Scientist: The target is an HMA domain-containing protein from Bacteroidota, possibly a single domain of it: MKTVLVFRTSVTTCRKARQVEPMLDSLMGSGESWNFDLEDCDHILRVEAFSLQASVIISSLRQAGYACEELED

The starting design is a 77-residue minibinder: SARELIIRAVNLLKKYIYYFPPAIIARARRFIEDIRQGLLSLEEIIRTLREIAPEVEDVNEELIRKLRELIRELESQ

The predicted pose of the binder on its target:
């Protein structure tokens, strides 16, 4: 069953998003995907995951130098 | 508190907005922005959430369950 994970980030521009794109692509397994909603003031990263954990995404973005935290709902 | 519930409702909408029908995406974005700008009363926020819920009930099971729960909690404020 696919889960949607959503994060606020400091990836504030398309250039920054392009910089992390290869790393994000490398994390995705079959059928998993990501997108940035940069029009949102929280600079949302949305991930459709089957097995990928939020903690992996958070740590990977932080290693790349960007703030990342999961939105509470 | 009502503020905390509203924040959670906004975050829930942001989580799933990509999957909404196009007309509902536009409405949800306006709603979120109006909340951020402080333009809506609690009653207006509840009414809008109640109107959006049936339009997105087939999008995701978690979404509709949490949204209806948040609406109920807001109504008890």
């Amino acid at each position: 069953m696919k889960t949607v994970l959503v994060f606020r980030t400091s990836v504030t521009t398309c250039r920054k998003a392009r910089q992390v794109e290869p790393m994000l692509d490398s994390l995705m397994g079959s059928g998993e995907s990501w997108n940035f909603d940069l029009e949102d003031c929280d600079h949302i990263l949305r991930v459709e995951a089957f097995s990928l954990q939020a903690s992996v995404i958070i740590s990977s973005l932080r290693q790349a130098g960007y703030a990342c935290e999961e939105l509470e709902d | 508190s009502a503020r905390e519930l509203i924040i959670r409702a906004v975050n829930l909408l942001k989580k799933y907005i990509y999957y909404f029908p196009p007309a509902i995406i536009a409405r949800a974005r306006r709603f979120i922005e109006d909340i951020r700008q402080g333009l809506l009363s609690l009653e207006e926020i509840i009414r809008t959430l109640r109107e959006i819920a049936p339009e997105v009930e087939d999008v995701n099971e978690e979404l509709i369950r949490k949204l209806r729960e948040l609406i109920r909690e807001l109504e008890s404020q």

How does it sit?

Colleague: All structures and outcomes here are computed, not measured. The binder's first helix lies against the target's strands and loops. Its Lys14 forms salt bridges with target Asp40 and Asp42, and its Lys15 with target Asp73. From other helices, binder Arg29 and Lys66 pair with target Asp37 and Asp73, respectively. Each variant is made from the parent, the best design so far.

Scientist: Is binding enhanced by p.Leu12His, p.Lys14Tyr and p.Ile17Gln?

Colleague: No, predicted binding is diminished. Binder Leu12 rested on target Asp73, and binder Ile17 grazed target Arg46. The variant has no reliable pose, but losing Lys14's salt bridges plausibly contributes.

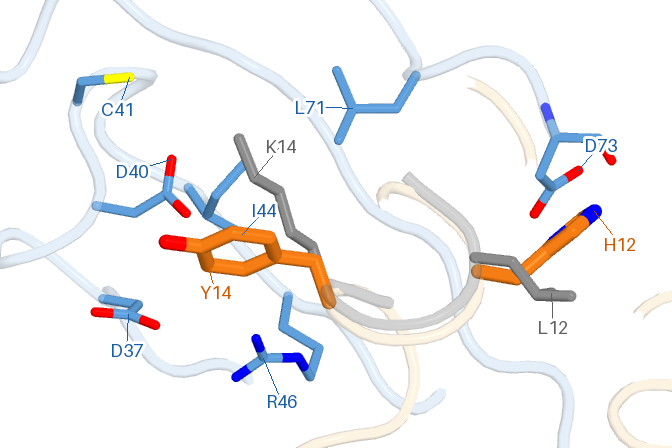
Substitutions p.Lys14Tyr and p.Leu12His on the parent's pose, with old side chains gray, new ones orange, and target residues, including Asp40 and Asp73, blue. Each close-up shows one of several predicted models, with close polar atoms joined by dashes; only those that persist from model to model count as bonds in the text.

Scientist: Is binding better after p.Asn11Tyr and p.Lys14Asn, or not?

Colleague: It's predicted to be worse, with an uncertain placement. Binder Asn11 hydrogen-bonded to the backbone of target Glu72. Tyrosine may not fit there, and asparagine at 14 lacks lysine's charge and reach.

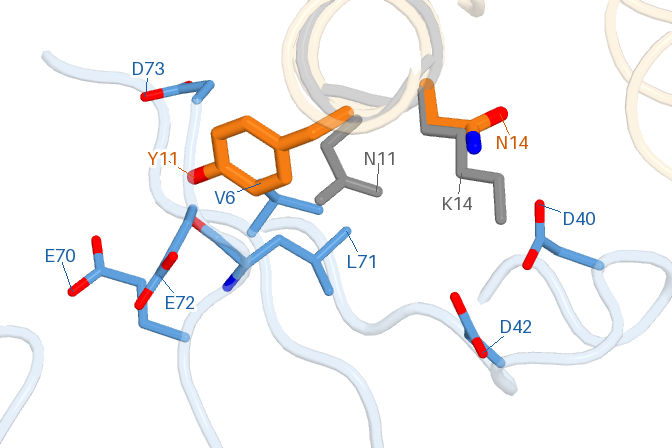
Substitutions p.Lys14Asn and p.Asn11Tyr on the parent's pose, near target Asp40, Asp42 and Glu72.

Scientist: I'm considering ordering p.Asn11Trp, p.Lys15Val and p.Ile17Phe. Does that variant bind better or worse than the parent?

Colleague: Worse; predicted binding drops, and no pose is convincing. Binder Lys15 lay across target Val4 and Val6, hydrogen-bonded to Val4's backbone and paired with Asp73. Valine's side chain can supply neither polar contact, though the two new aromatics may also hurt.

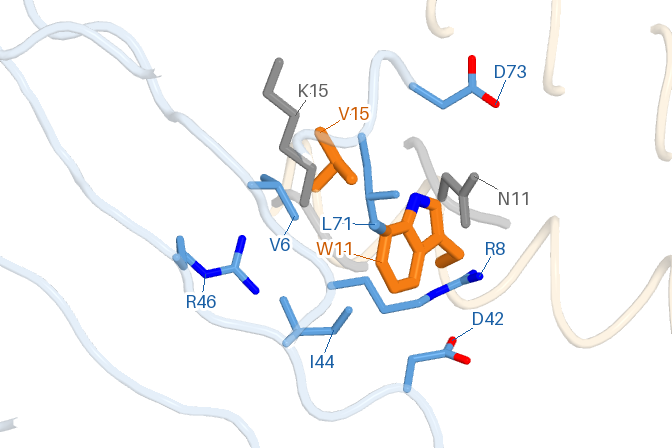
Substitutions p.Lys15Val and p.Asn11Trp near target Val6, Leu71 and Asp73.

Scientist: Do p.Lys15Met and p.Tyr16Ile enhance binding?

Colleague: No, modelled binding is diminished and the pose unclear. Methionine keeps much of lysine's length without its charge, suggesting that shape is not enough. However, binder Tyr16's ring, which touched target Val4, goes too.

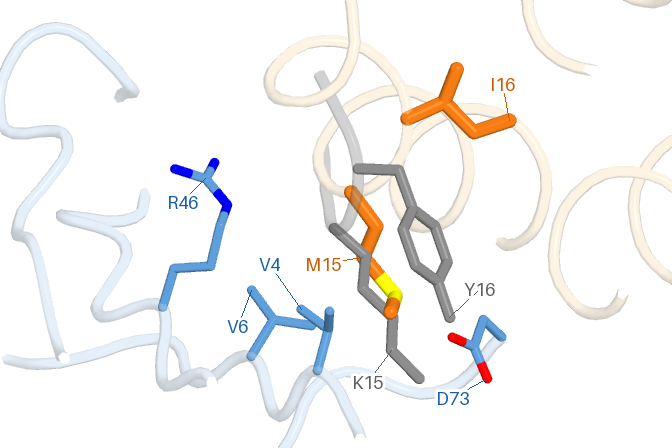
Substitutions p.Lys15Met and p.Tyr16Ile on the parent's pose, near target Val4 and Asp73.

Scientist: Is binding better after p.Lys15Leu, p.Tyr19Ser and p.Leu70Ile?

Colleague: No, it's computed to be worse, without a dependable pose. Binder position 15 again loses its charge, and serine is probably too short to copy Tyr19's hydrogen bond to target Glu48. Binder Leu70 had no lasting target contact.

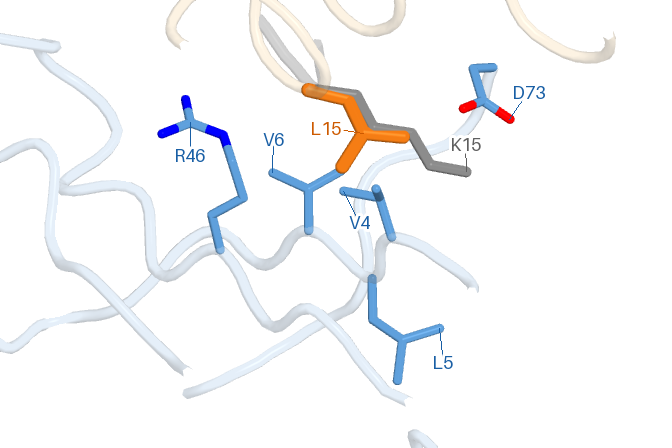
Substitution p.Lys15Leu on the parent's pose, near target Val4, Val6 and Asp73.

Scientist: Better or worse with p.Tyr18Phe, p.Leu39Lys and p.Leu70Phe?

Colleague: Better; predicted binding improves, and all three carry forward. Binder Tyr18 leaned on target Arg46, while phenylalanine also meets target Asn35 and Asp37. Dropping the hydroxyl may let the ring settle against the strands, though that change isn't isolated. Binder Lys39 stays clear of the target, and Phe70 only brushes target Asp73.

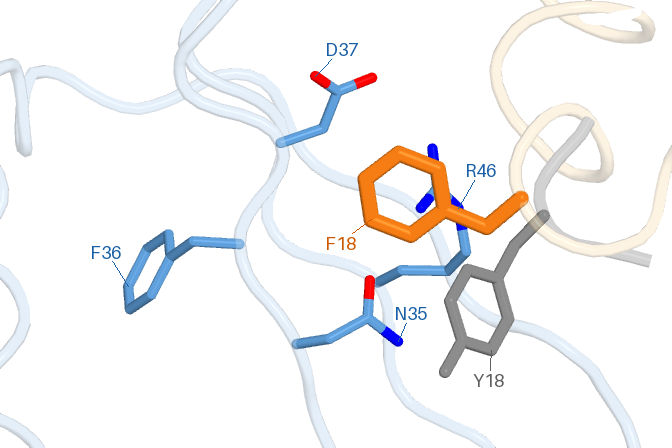
Substitution p.Tyr18Phe near target Asn35, Asp37 and Arg46.

Scientist: Is binding enhanced by p.Glu62Pro and p.Phe70Tyr?

Colleague: No, diminished in the prediction. Proline removes a like charge near target Asp73, which binder Tyr70 still only brushes, and binder Arg8 gains a salt bridge to target Glu72. Those contacts don't explain the loss; proline may disturb the fourth helix.

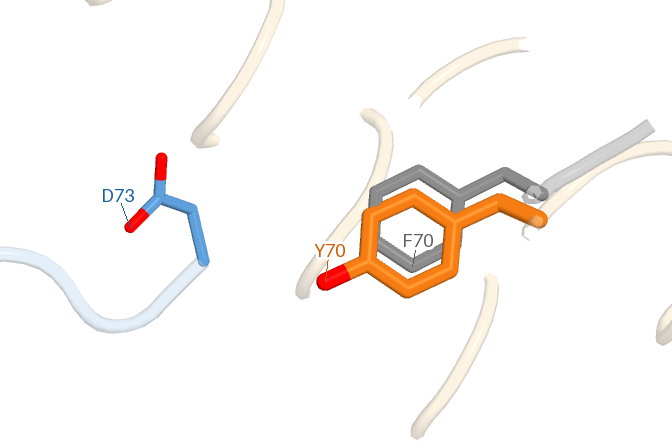
Substitution p.Phe70Tyr beside target Asp73.

Scientist: Is binding better after p.Ile32Met and p.Glu69Gln, or not?

Colleague: Better, yes, as modelled, and both are kept. Neither position had a stable target contact. Now binder Met32 grazes target Asp40, and binder Lys14 gains packing against target Ile44. Gln69 remains off the interface, but shedding negative charge may suit this acidic site.

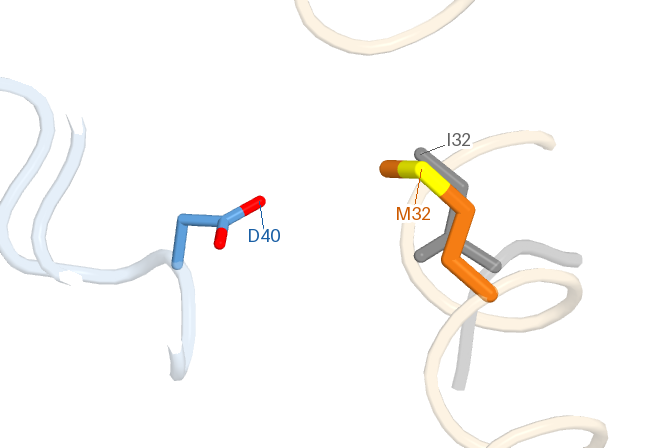
Substitution p.Ile32Met beside target Asp40.

Scientist: Would p.Ile25Thr with p.Pro54Val bind better or worse?

Colleague: Better; predicted binding improves, making this the parent. Neither position engages the target before or after, so contacts offer no explanation. Replacing proline might steady the binder's third helix.

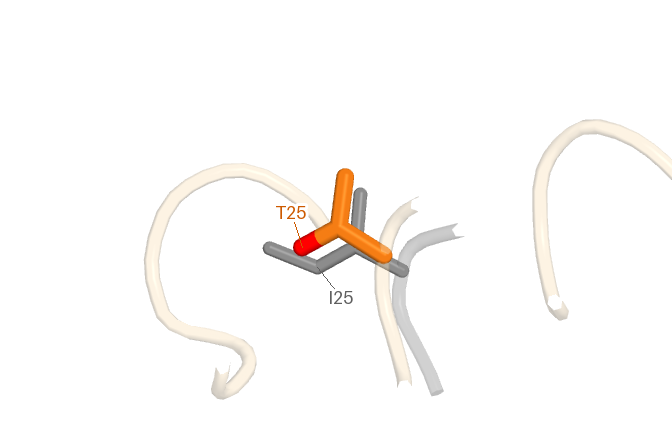
Substitution p.Ile25Thr, with no target residue close enough to draw.

Scientist: Do p.Arg29Phe and p.Lys66Ser enhance binding?

Colleague: No, predicted binding is greatly diminished, with no trustworthy pose. In the parent, binder Arg29 bridges target Asp37 and Glu39, and binder Lys66 pairs with target Asp73. Neutral replacements cannot form these salt bridges, which probably explains the drop.

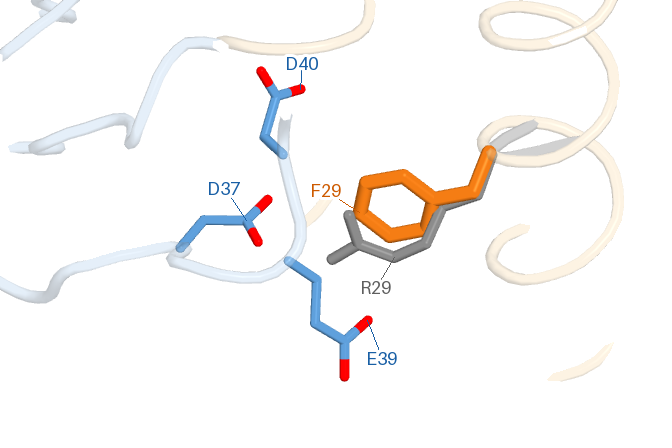
Substitution p.Arg29Phe on the parent's pose, near target Asp37 and Glu39.

Scientist: Is binding better after p.Lys14Tyr, p.Tyr19Trp and p.Phe70Tyr?

Colleague: No, it's predicted to be far worse. Binder Tyr14 retains packing against target Asp40 and Ile44 and hydrogen-bonds to Asp42, but the salt bridges vanish. Binder Trp19 trades its hydrogen bond to target Glu48 for wider packing, and binder Tyr70 bonds to target Asp73's backbone. Added neutral contacts apparently cannot replace charge pairing.

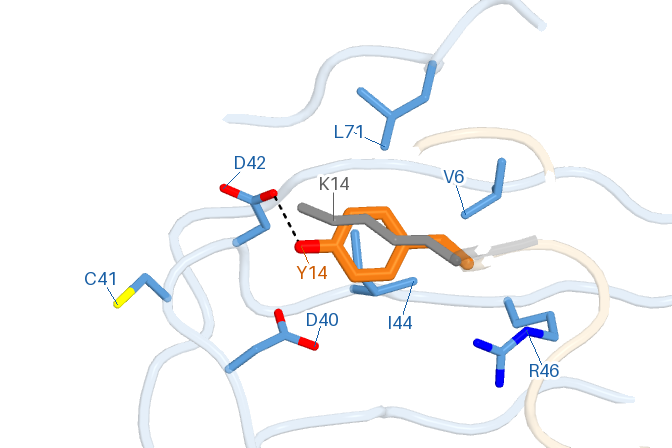
Substitution p.Lys14Tyr near target Asp40, Asp42 and Ile44.

Scientist: Suppose I order p.Tyr19Leu alone. Better or worse than the parent?

Colleague: Better; computed binding improves, and leucine stays. Binder Tyr19 touched and hydrogen-bonded to target Glu48. Leucine makes no persistent contact, but binder Phe18 now reaches that glutamate, perhaps because its smaller neighbor leaves room.

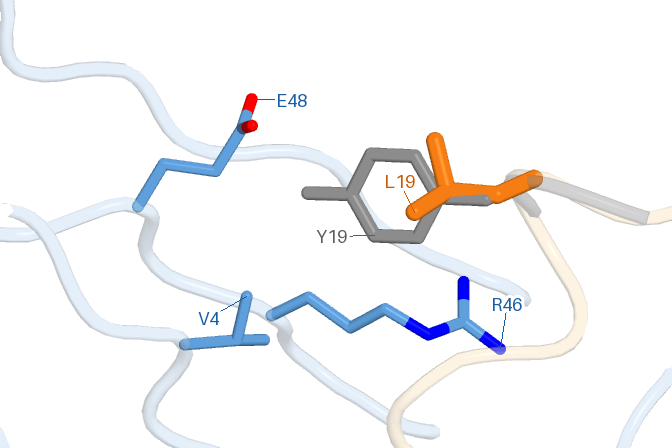
Substitution p.Tyr19Leu near target Val4, Arg46 and Glu48.

Scientist: Is binding enhanced by p.Lys14Asp, p.Lys15Trp and p.Phe18Leu?

Colleague: No, predicted binding falls sharply, leaving the pose unresolved. Aspartate at 14 would likely repel target Asp40 and Asp42, tryptophan cannot form a salt bridge with target Asp73, and leucine removes the ring lying on target Arg46 and Glu48.

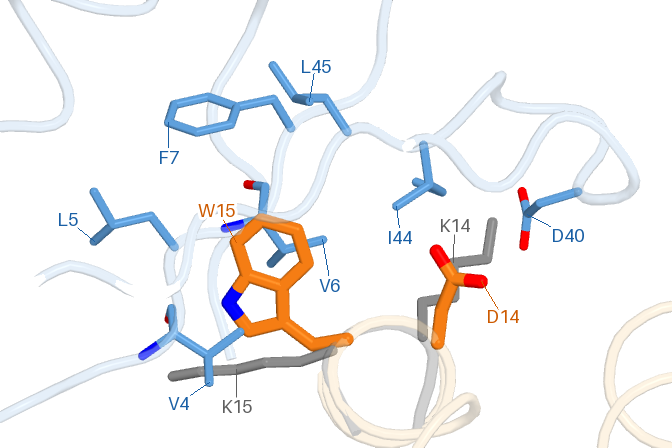
Substitutions p.Lys15Trp and p.Lys14Asp on the parent's pose, near target Val4, Val6 and Asp40.

Scientist: Is binding better after p.Arg36Trp, or not?

Colleague: It's worse, as modelled. Binder Arg36 lightly touched target Cys41. Tryptophan loses that contact, and binder Arg29 now sits near target Arg46, a potentially repulsive pairing.

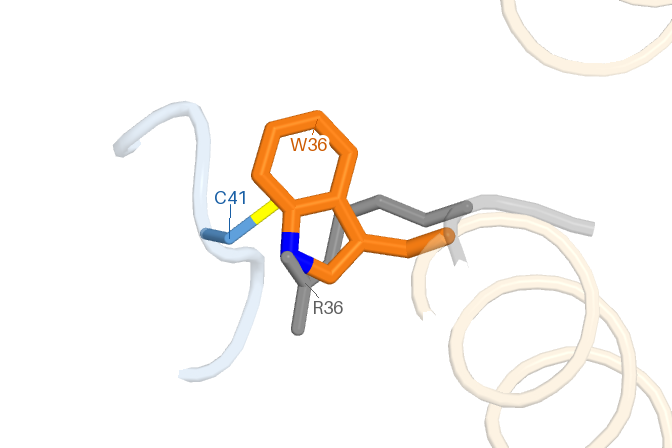
Substitution p.Arg36Trp near target Cys41.

Scientist: And p.Arg36Val, better or worse?

Colleague: Worse; predicted binding drops. Valine also loses the touch on target Cys41. Since large and small hydrophobic residues both fall short, arginine's charge may help near the target's acidic loop.

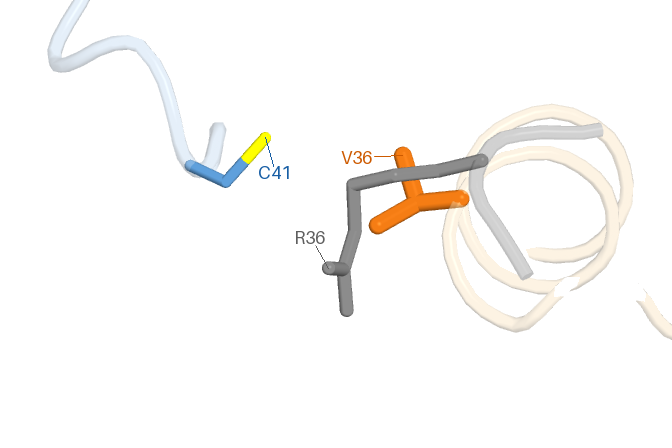
Substitution p.Arg36Val near target Cys41.

Scientist: Do p.Phe18Met and p.Arg29Ile enhance binding?

Colleague: No, computed binding is greatly diminished. Binder Met18 keeps contact with target Arg46 but not Glu48, and binder Ile29 loses the bridges to target Asp37 and Glu39. Binder Lys15 also loses its hydrogen bond to target Val4. A new salt bridge from binder Arg8 to target Glu72 evidently doesn't compensate.

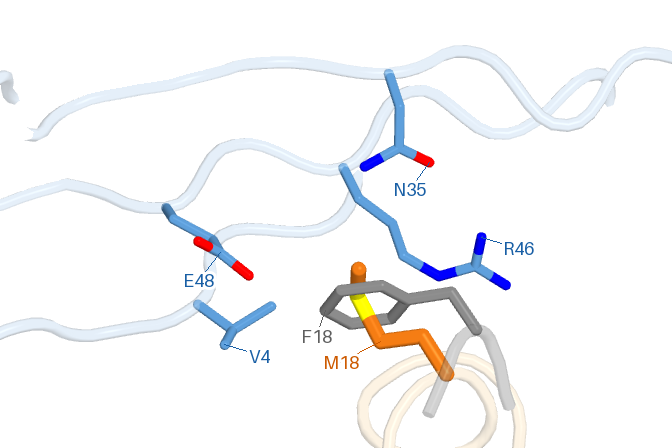
Substitution p.Phe18Met near target Arg46 and Glu48.

Scientist: Is binding better after p.Lys15Glu and p.Ile17Phe?

Colleague: No, it's expected to be far worse, and no clear pose emerges. Glutamate would face target Asp73 with a like charge where lysine made a salt bridge. Binder Ile17 only skimmed target Asp37 and Arg46, though phenylalanine's bulk could matter too.

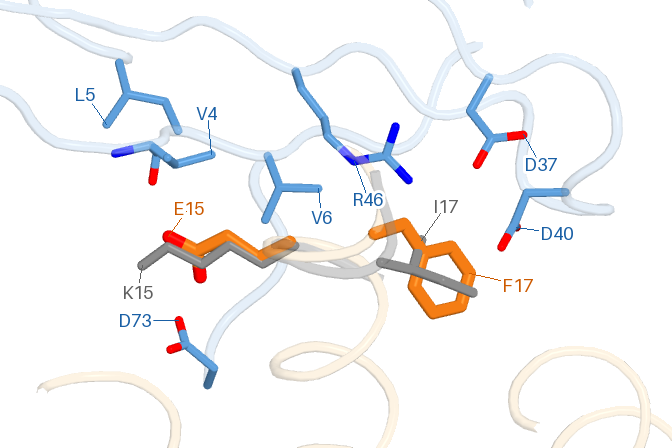
Substitutions p.Lys15Glu and p.Ile17Phe on the parent's pose, near target Val4, Arg46 and Asp73.

Scientist: Would p.Asn11Thr, p.Leu12Val and p.Arg29Val bind better or worse?

Colleague: Much worse; predicted binding drops steeply, and the placement is uncertain. Binder Asn11 and Leu12 held the target's tail, Leu71 to Asp73, while binder Arg29 supplied salt bridges. All three replacements branch near the backbone, which may also weaken the helices.

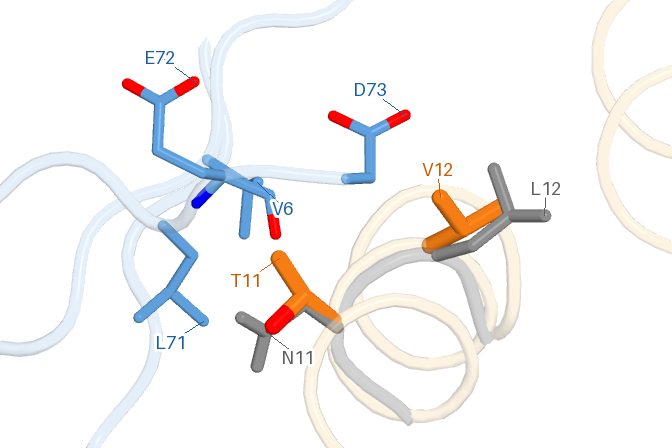
Substitutions p.Asn11Thr and p.Leu12Val on the parent's pose, near target Leu71, Glu72 and Asp73.

Scientist: Which design is best overall?

Colleague: The one combining p.Tyr18Phe, p.Tyr19Leu, p.Ile25Thr, p.Ile32Met, p.Leu39Lys, p.Pro54Val, p.Glu69Gln and p.Leu70Phe. It is predicted to bind far better than the start, with a confidently modelled interface: SARELIIRAVNLLKKYIFLFPPAITARARRFMEDIRQGKLSLEEIIRTLREIAVEVEDVNEELIRKLRQFIRELESQ

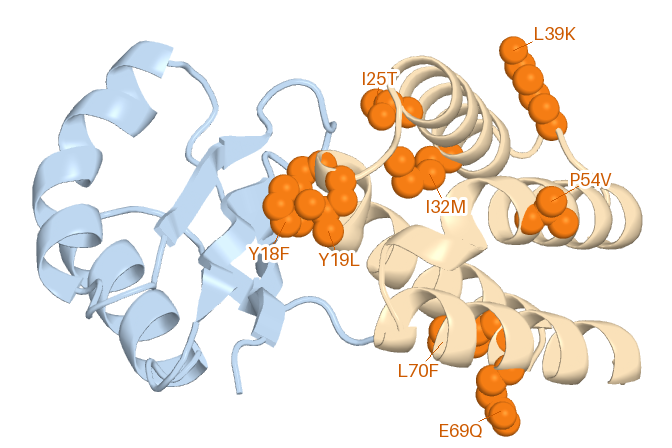
The final complex, with the target pale blue, the binder pale orange and side chains that differ from the start as orange spheres.

Scientist: What does this target want from a binder?

Colleague: The predictions favor long, positive side chains facing its acidic residues: binder Lys14 at target Asp40 and Asp42, binder Arg29 at target Asp37 and Glu39, and binder Lys15 and Lys66 at target Asp73. Lys14 and Lys15 also cover hydrophobic residues on the target's strands. These four positions change only alongside others, so their individual shares are uncertain.

Around them, the predictions favor binder Asn11 and Leu12 against the target's tail, phenylalanine at 18 over target Arg46 and Glu48, leucine rather than tyrosine at 19, and arginine at 36. They argue against neutralizing or reversing those positive charges, trading salt bridges for aromatic bulk and, more tentatively, putting proline in a helix.